Minibinder variants against an archaeal ArsR family regulator

The target is an ArsR family transcriptional regulator from Archaea.

Target sequence: MEQKSLLLRLTGDMPLFRIIDFLVENKGMDFTKTDISEGAEISRASLFNCWKELELHGIVKVTRQFGKTKLYTLNSKSLITKRILDLEKALISEALEMASPDLDNNVPVKKGLLLNA

Starting binder: NEIITLLTNRLARKKSRMTRRAFRRAGMGGPEHEPEIQAVIEVARQAVQRLRERIMNGSRAAMKELEDQLDA

Co-folded model of the target and the binder:
């Protein structure tokens, strides 16, 4: 099992947020509903149960349609989506800042240390 | 560390999906193209691995590159 994303660690591991996390990870790309359920690792039933909520908040939008099959993408223009993206960016920035002190403590020192005086 | 691995794996997954999407949109998504798709994915994986190594060696520039690519 892969470790949960930073977003899922914060929100809890629920189908709605698995869908949001998948779309955020793949911002700028579009997918069928089947692609989304597979990528988010949820059942089609769970996807359909969440879909009304995604539409309600403008999180998804249609990009293309092939007959009956629609492709969806993260709707970057919705206010709710923008705040979700801001949250994700903040989580990444915070996590990297916290990791920086650990990395600084473990950075290899160059040969010929100046402090051997 | 765990966070750097988590985030670089996320970037690698995004790049793999971008590659497969690009091949499908070019009409090259069929199984006869799988070796070529895998070769491009492997180049991207190696680039992400080099980025990870720079971060583990303390490069702040590499951390910013990771952050920027995840935000892109």
């Amino acid at each position: 099992m892969e470790q949960k994303s930073l977003l899922l660690r914060l929100t809890g591991d629920m189908p709605l947020f698995r869908i949001i996390d998948f779309l955020v990870e793949n911002k700028g790309m579009d997918f069928t509903k089947t692609d989304i359920s597979e990528g988010a690792e949820i059942s089609r039933a769970s996807l359909f149960n969440c879909w009304k909520e995604l539409e309600l908040h403008g999180i998804v939008k249609v990009t293309r349609q092939f007959g009956k099959t629609k492709l969806y993408t993260l709707n970057s223009k919705s206010l709710i989506t923008k705040r979700i993206l801001d949250l994700e960016k903040a989580l990444i920035s915070e996590a990297l800042e916290m990791a920086s002190p650990d990395l600084d403590n473990n950075v290899p020192v160059k040969k010929g240390l100046l402090l051997n005086a | 560390n765990e966070i750097i691995t988590l985030l670089t794996n996320r970037l690698a997954r995004k790049k793999s999906r971008m590659t497969r999407r690009a091949f499908r949109r070019a009409g090259m998504g069929g199984p006869e193209h799988e070796p070529e798709i895998q070769a491009v994915i492997e180049v991207a994986r190696q680039a992400v691995q080099r980025l990870r190594e720079r971060i583990m060696n303390g490069s702040r520039a590499a951390m910013k590159e990771l952050e920027d690519q995840l935000d892109a």

All structures and binding effects described here are inferred by computation, and none has been measured.

Trial 1. Problem: The starting binder is the first working design. How does p.Leu6Asp/p.Arg25Asp/p.Ile55Met affect it? Solution: Predicted affinity falls sharply. In binder helix 1, Leu6 rests against target Gln3, Ser5 and Leu6, whereas aspartate reaches only Gln3, probably because a short, charged side chain suits the target's leucine poorly. Binder position 25 has no stable contact either way, and position 55, in helix 2, only grazes the target.

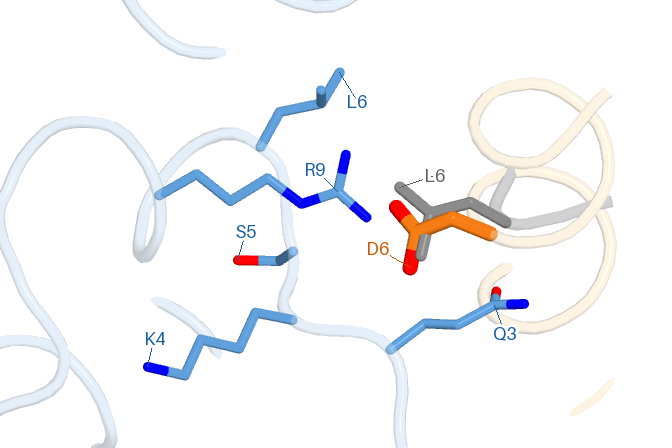
The p.Leu6Asp change, with the old side chain gray, the new one orange, and target residues including Gln3, Ser5 and Leu6 blue. In every panel, a dashed line is a polar contact in that particular model; the discussion ignores those that don't recur across predictions.

Trial 2. Problem: What follows from p.Leu7Lys/p.Arg17Ser/p.Asp71Glu? Solution: The predicted effect is strongly negative. The variant cannot be placed reliably, so only the old contacts offer clues. Binder Leu7 lies against target Ile92 and Leu96, an unlikely home for a charge. Binder Arg17 reaches target Phe22, Glu25 and Met29, which serine may be too short to do. In helix 3, Glu71 retains the charge that pairs Asp71 with target Lys89.

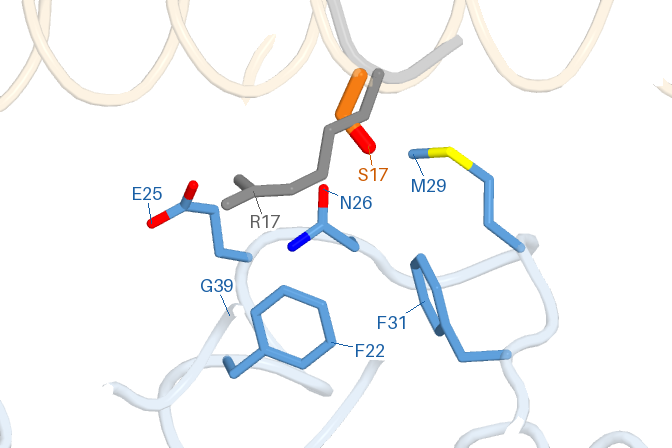
The p.Arg17Ser change overlaid on the earlier pose, near target Phe22, Glu25 and Met29.

Trial 3. Problem: How does p.Arg21Glu/p.Ile55Asn/p.Leu66Val, one change per helix, fare? Solution: It is far inferior by the score. Originally, binder Arg21 touches target Met29, while Ile55 and Leu66 merely brush target Leu103 and Leu96, respectively. With no dependable pose for the variant, these sparse contacts leave the size of the drop unexplained.

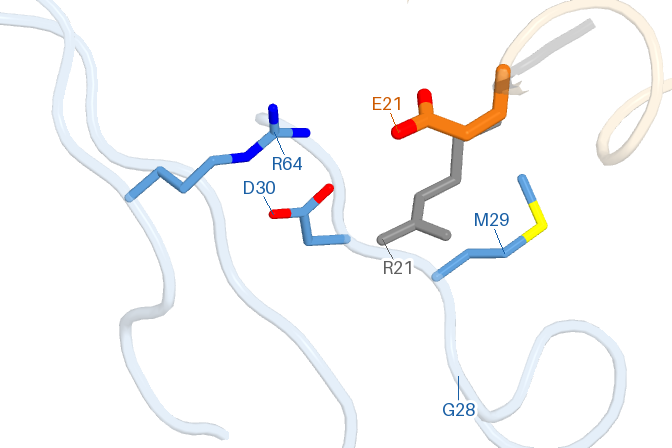
The p.Arg21Glu change beside target Met29, Asp30 and Arg64.

Trial 4. Problem: What is expected of p.Arg13Trp/p.Met18Phe/p.Ile55Arg? Solution: The set is predicted to be very damaging. In helix 1, binder Arg13 forms salt bridges with target Glu2 and Glu25, and Met18 meets target Met29. Tryptophan cannot supply that charge, and phenylalanine may fit less readily than flexible methionine, although the new arrangement is uncertain.

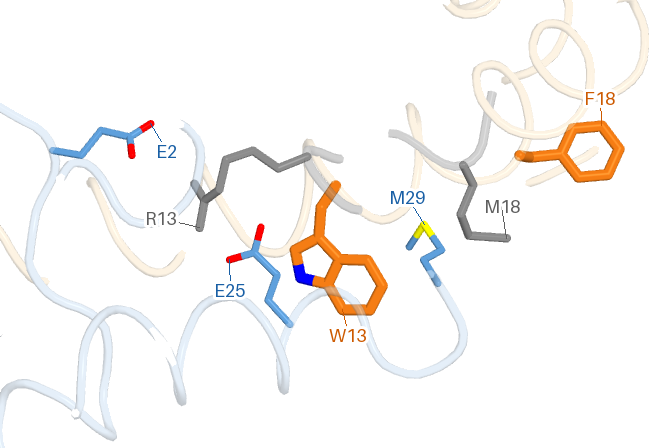
The p.Arg13Trp/p.Met18Phe changes superimposed on the earlier pose, with target Glu2, Glu25 and Met29.

Trial 5. Problem: What does p.Leu6Gly/p.Arg21Pro/p.Arg25Val do in helix 1? Solution: Predicted affinity falls steeply, and no clear binding mode emerges. Glycine removes the side chain that covers target Gln3, Ser5 and Leu6, while proline replaces one that touches target Met29. Both residues also tend to destabilize helices, so the binder's shape may suffer too.

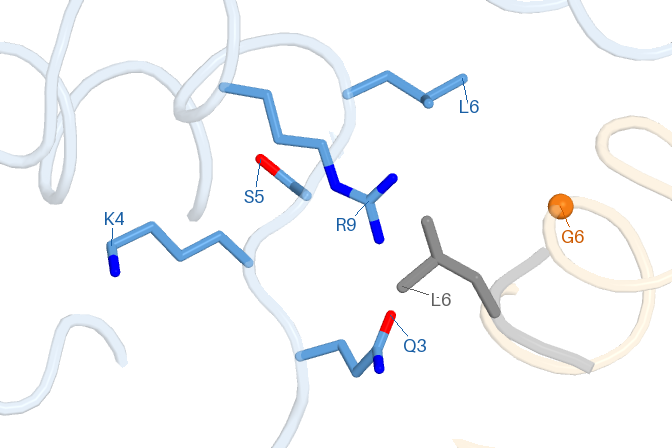
The p.Leu6Gly change laid over the earlier pose, near target Gln3, Ser5 and Leu6.

Trial 6. Problem: How does p.Arg17Lys/p.Met63Leu/p.Asp71Leu compare with the working design? Solution: It is inferior by the score. Binder Lys17 keeps the bridge to target Glu25 and hydrogen-bonds to Asn26, but leaves Phe22 and Met29. In helix 3, Leu63 trades target Ala99 and Leu103 for Leu96, and Leu71 trades the salt bridge with target Lys89 for contact with Ile92. The binder also shifts, separating its Arg10 from target Asp21 and Glu25, which may contribute.

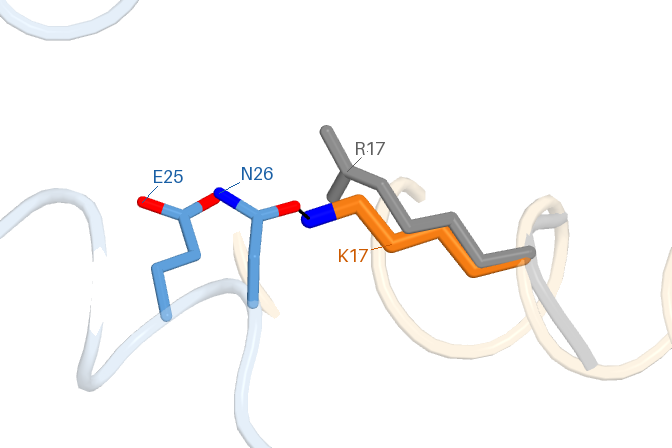
The p.Arg17Lys change near target Glu25 and Asn26, with the old binder overlaid on the new pose.

Trial 7. Problem: What is the effect of p.Ile3Trp/p.Arg10Asn/p.Lys14Arg, all in helix 1? Solution: It is predicted to be highly deleterious. Binder Arg10 pairs with an acidic cluster of target Asp21, Glu25 and Glu88, which short, neutral asparagine is unlikely to satisfy. Tryptophan might also crowd target Ala95, where binder Ile3 sits. There is no trustworthy pose to check either idea.

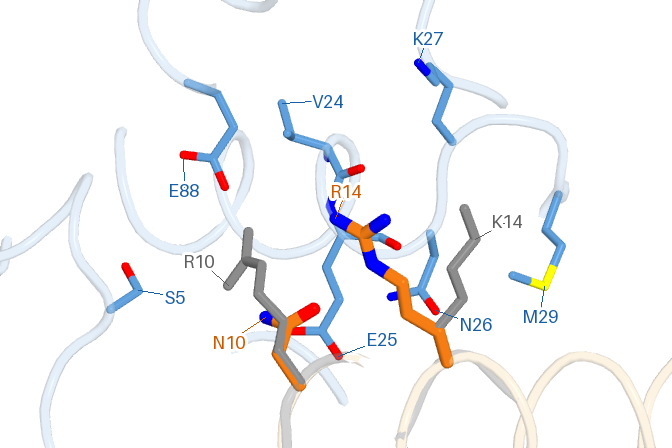
The p.Arg10Asn/p.Lys14Arg changes overlaid on the earlier pose, with target Glu25, Asn26 and Glu88.

Trial 8. Problem: Where does p.Glu2His/p.Arg10His/p.Arg60Asn take predicted affinity? Solution: It falls a long way, and the binder's placement becomes doubtful. Each replaced residue makes a salt bridge: binder Glu2 to target Arg9, Arg10 to the acidic cluster, and Arg60, in helix 3, to target Asp104. Largely neutral replacements presumably forfeit these attractions.

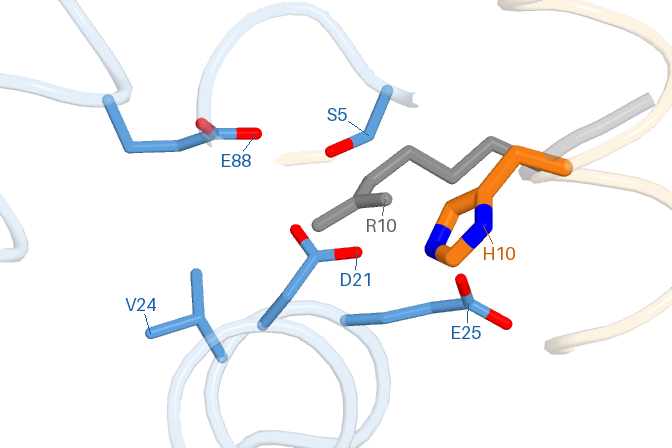
The p.Arg10His change superimposed on the earlier pose, among target Asp21, Glu25 and Glu88.

Trial 9. Problem: What results from p.Lys14Met/p.Arg17Met/p.Met63Leu? Solution: A large negative effect is predicted. Binder Met14 settles against target Glu25, while Met17 gives up the bridge to that residue and lies along target Phe22, Asn26, Met29 and Phe31. Binder Leu63 keeps target Ser100 but loses Ala99 and Leu103. Removing two positive charges near target Glu25 could be responsible, as could the thinner packing in helix 3.

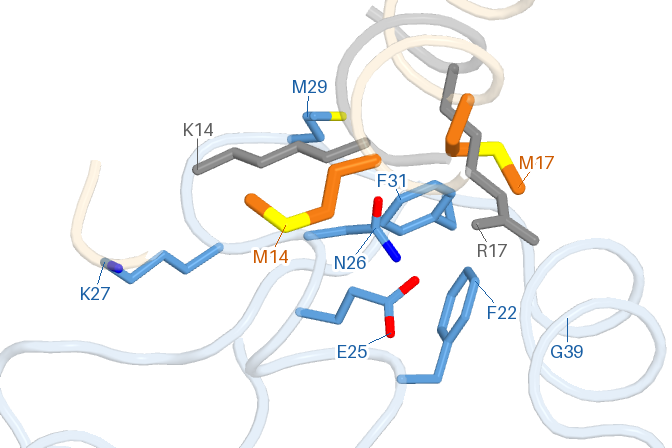
The p.Lys14Met/p.Arg17Met changes with target Phe22, Glu25, Met29 and Phe31.

Trial 10. Problem: How is p.Glu2Thr/p.Arg10Lys/p.Met18Val predicted to behave? Solution: The combination is predicted to be severely damaging. Binder Lys10 still bridges target Glu25 and Glu88 but misses Asp21, suggesting that lysine's amine cannot fully replace arginine's broad guanidinium group. Binder Thr2 loses target Arg9, and Val18 loses target Met29. The pose moves as well, breaking the backbone hydrogen bond between binder Asp71 and target Lys27.

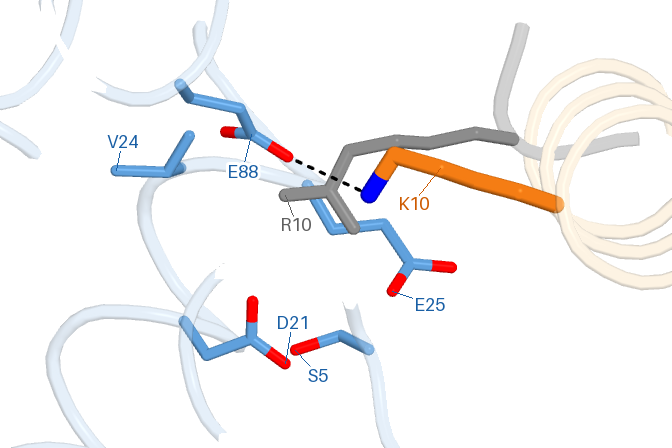
The p.Arg10Lys change among target Asp21, Glu25 and Glu88.

Trial 11. Problem: Where does p.Arg10His/p.Arg21Gln/p.Met56Phe rank? Solution: By the score, it is greatly inferior. Binder His10 touches target Glu25 but forms none of arginine's salt bridges, the likeliest cost. Binder Gln21 stays on target Met29 and adds a hydrogen bond to the backbone of Asp30, while Phe56, in helix 2, finds no lasting partner.

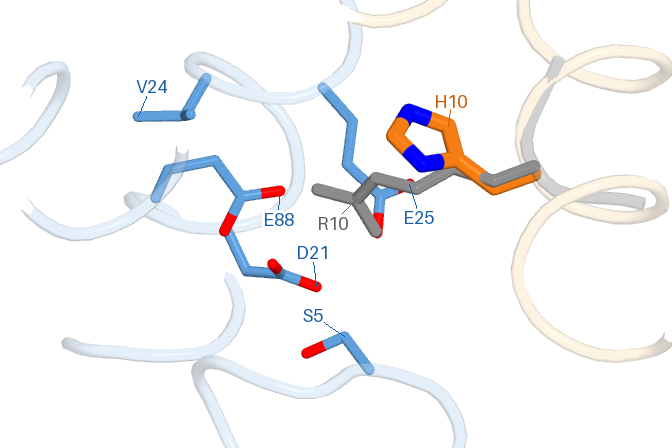
The p.Arg10His change beside target Asp21, Glu25 and Glu88.

Trial 12. Problem: What follows from p.Arg25Lys/p.Glu67Ser/p.Asp71Leu? Solution: The set is predicted to be beneficial, and the variant becomes the working design. Binder Leu71 gives up the salt bridge to target Lys89 but nestles against Glu88, Lys89 and Ile92, keeping the backbone hydrogen bond with Lys27. Binder Leu7 also gains target Leu6. The added packing plausibly outweighs Ser67's loss of the hydrogen bond to target Ser93, while Lys25 makes no persistent contact. Leu71 also appears in trial 6, so its accompanying changes matter.

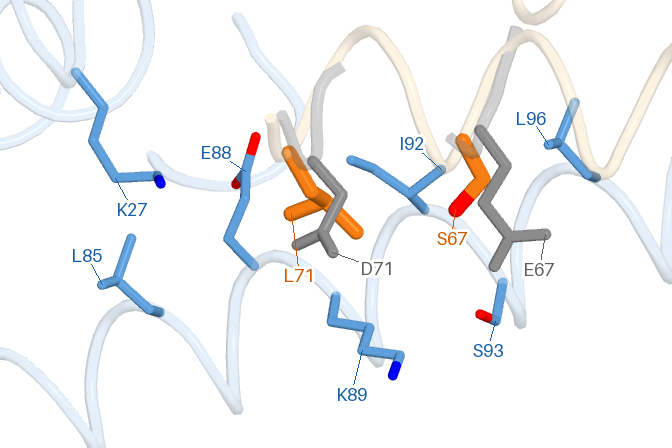
The p.Glu67Ser/p.Asp71Leu changes with target Lys27, Lys89, Ile92 and Ser93.

Trial 13. Problem: How does this working design respond to p.Glu2Tyr/p.Arg10His/p.Leu71Tyr? Solution: Its predicted affinity falls markedly. The changes remove the charges that pair with target Arg9 and the acidic cluster, and tyrosine may be too bulky for leucine's place beside target Lys89 and Ile92. The modelled complex is too uncertain to show new contacts.

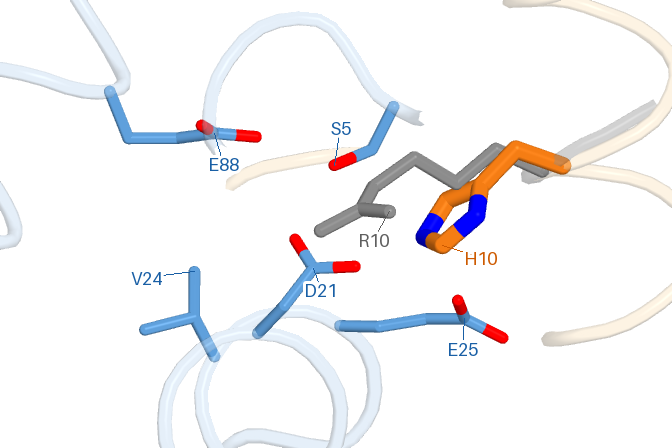
The p.Arg10His change laid over the earlier pose, near target Asp21, Glu25 and Glu88.

Trial 14. Problem: What is expected of p.Arg17Met/p.Lys25Asp/p.Ser67Glu? Solution: Predicted affinity rises, and all three changes enter the working design. Binder Met17 exchanges the bridge to target Glu25 for a broader fit across Phe22, Asn26, Met29 and Phe31, a mostly nonpolar patch that should suit methionine. Binder Asp25 pairs with target Arg64, and the restored Glu67 hydrogen-bonds to target Ser93. Binder Arg24 gains a bridge to target Asp35, and Arg60 switches from target Glu97 to Asp104. No single change can take the credit. Unlike trial 9, this variant keeps Lys14 and Met63, which may help explain the difference.

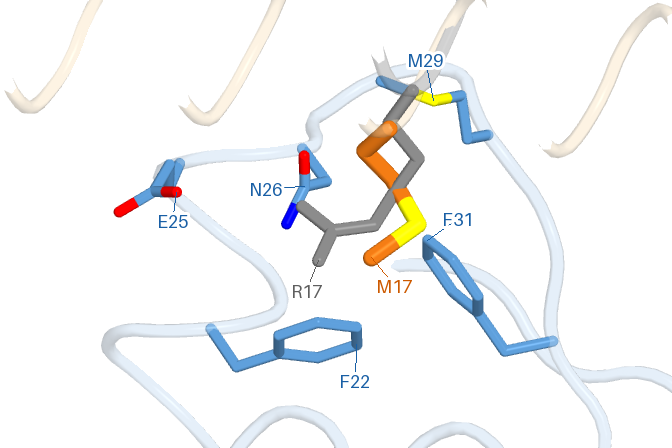
The p.Arg17Met change with target Phe22, Asn26, Met29 and Phe31.

Trial 15. Problem: What does p.Asn1Lys/p.Lys14Arg/p.Asp25Arg do? Solution: The predicted effect is heavily negative. Binder Arg25 puts a positive charge beside target Arg64 in place of a salt bridge, and Arg14 approaches target Lys27, so repulsion is a reasonable explanation. Binder Met63 also loses target Leu103, and Leu71 loses its backbone bond with target Lys27 while gaining contact with Ile92. The binder's first residue stays unengaged.

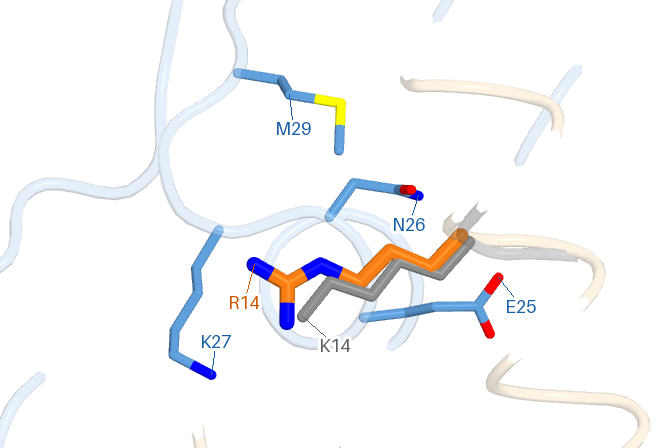
The p.Lys14Arg change near target Glu25, Asn26, Lys27 and Met29.

Trial 16. Problem: How does p.Leu7Met/p.Arg10His/p.Arg24Pro fare? Solution: It is predicted to be strongly deleterious. Binder Met7 keeps target Ile92 and Leu96 and adds Leu6, but His10 loses the bridges to the acidic cluster and Pro24 loses target Asp35. Proline may also distort helix 1. The pose shifts, and binder Met17, Met18 and Asp25 part from target Phe22, Met29 and Arg64, respectively.

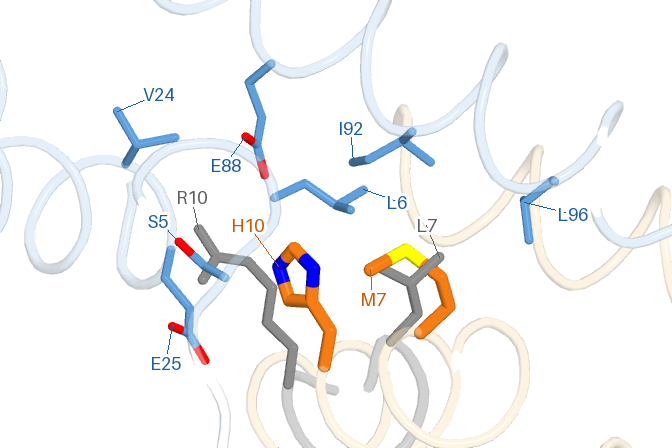
The p.Leu7Met/p.Arg10His changes with target Leu6, Glu25, Glu88, Ile92 and Leu96.

The best design overall comes from trial 14. It differs from the start by p.Arg17Met/p.Arg25Asp/p.Asp71Leu and is far superior to it by the score, with a confidently predicted interface.

Final binder: NEIITLLTNRLARKKSMMTRRAFRDAGMGGPEHEPEIQAVIEVARQAVQRLRERIMNGSRAAMKELEDQLLA

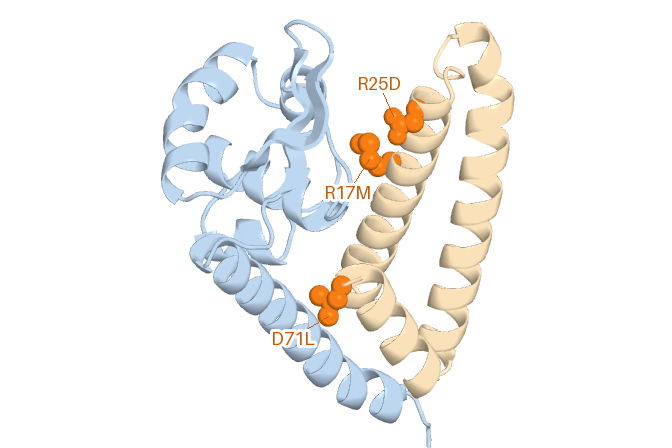
The whole final complex, with the target pale blue, the binder pale orange, and side chains that differ from the start as orange spheres.

The predictions favor a binder that meets this target through helices 1 and 3, although each position's role is inferred from grouped changes. The most consistent preference is arginine at binder position 10, facing target Asp21, Glu25 and Glu88, with binder Arg13 also engaging Glu25. Complementary charges extend the interface: binder Glu2, Arg24, Asp25 and Arg60 pair with target Arg9, Asp35, Arg64 and Asp104, respectively. Binder Arg21 adds polar contacts with target Asp30, as Glu67 does with target Ser93.

Elsewhere the predictions favor nonpolar side chains: binder Leu6 against target Leu6, Leu7 and Leu70 around target Ile92, Met17 and Met18 around target Met29, Met63 reaching target Leu103, and Leu71 beside target Lys89. They disfavor combinations that replace binder Arg10, even with lysine, put charges at positions 6 or 7, shorten Met63 to leucine, add positive charge near target Arg64, or bring glycine or proline into helix 1.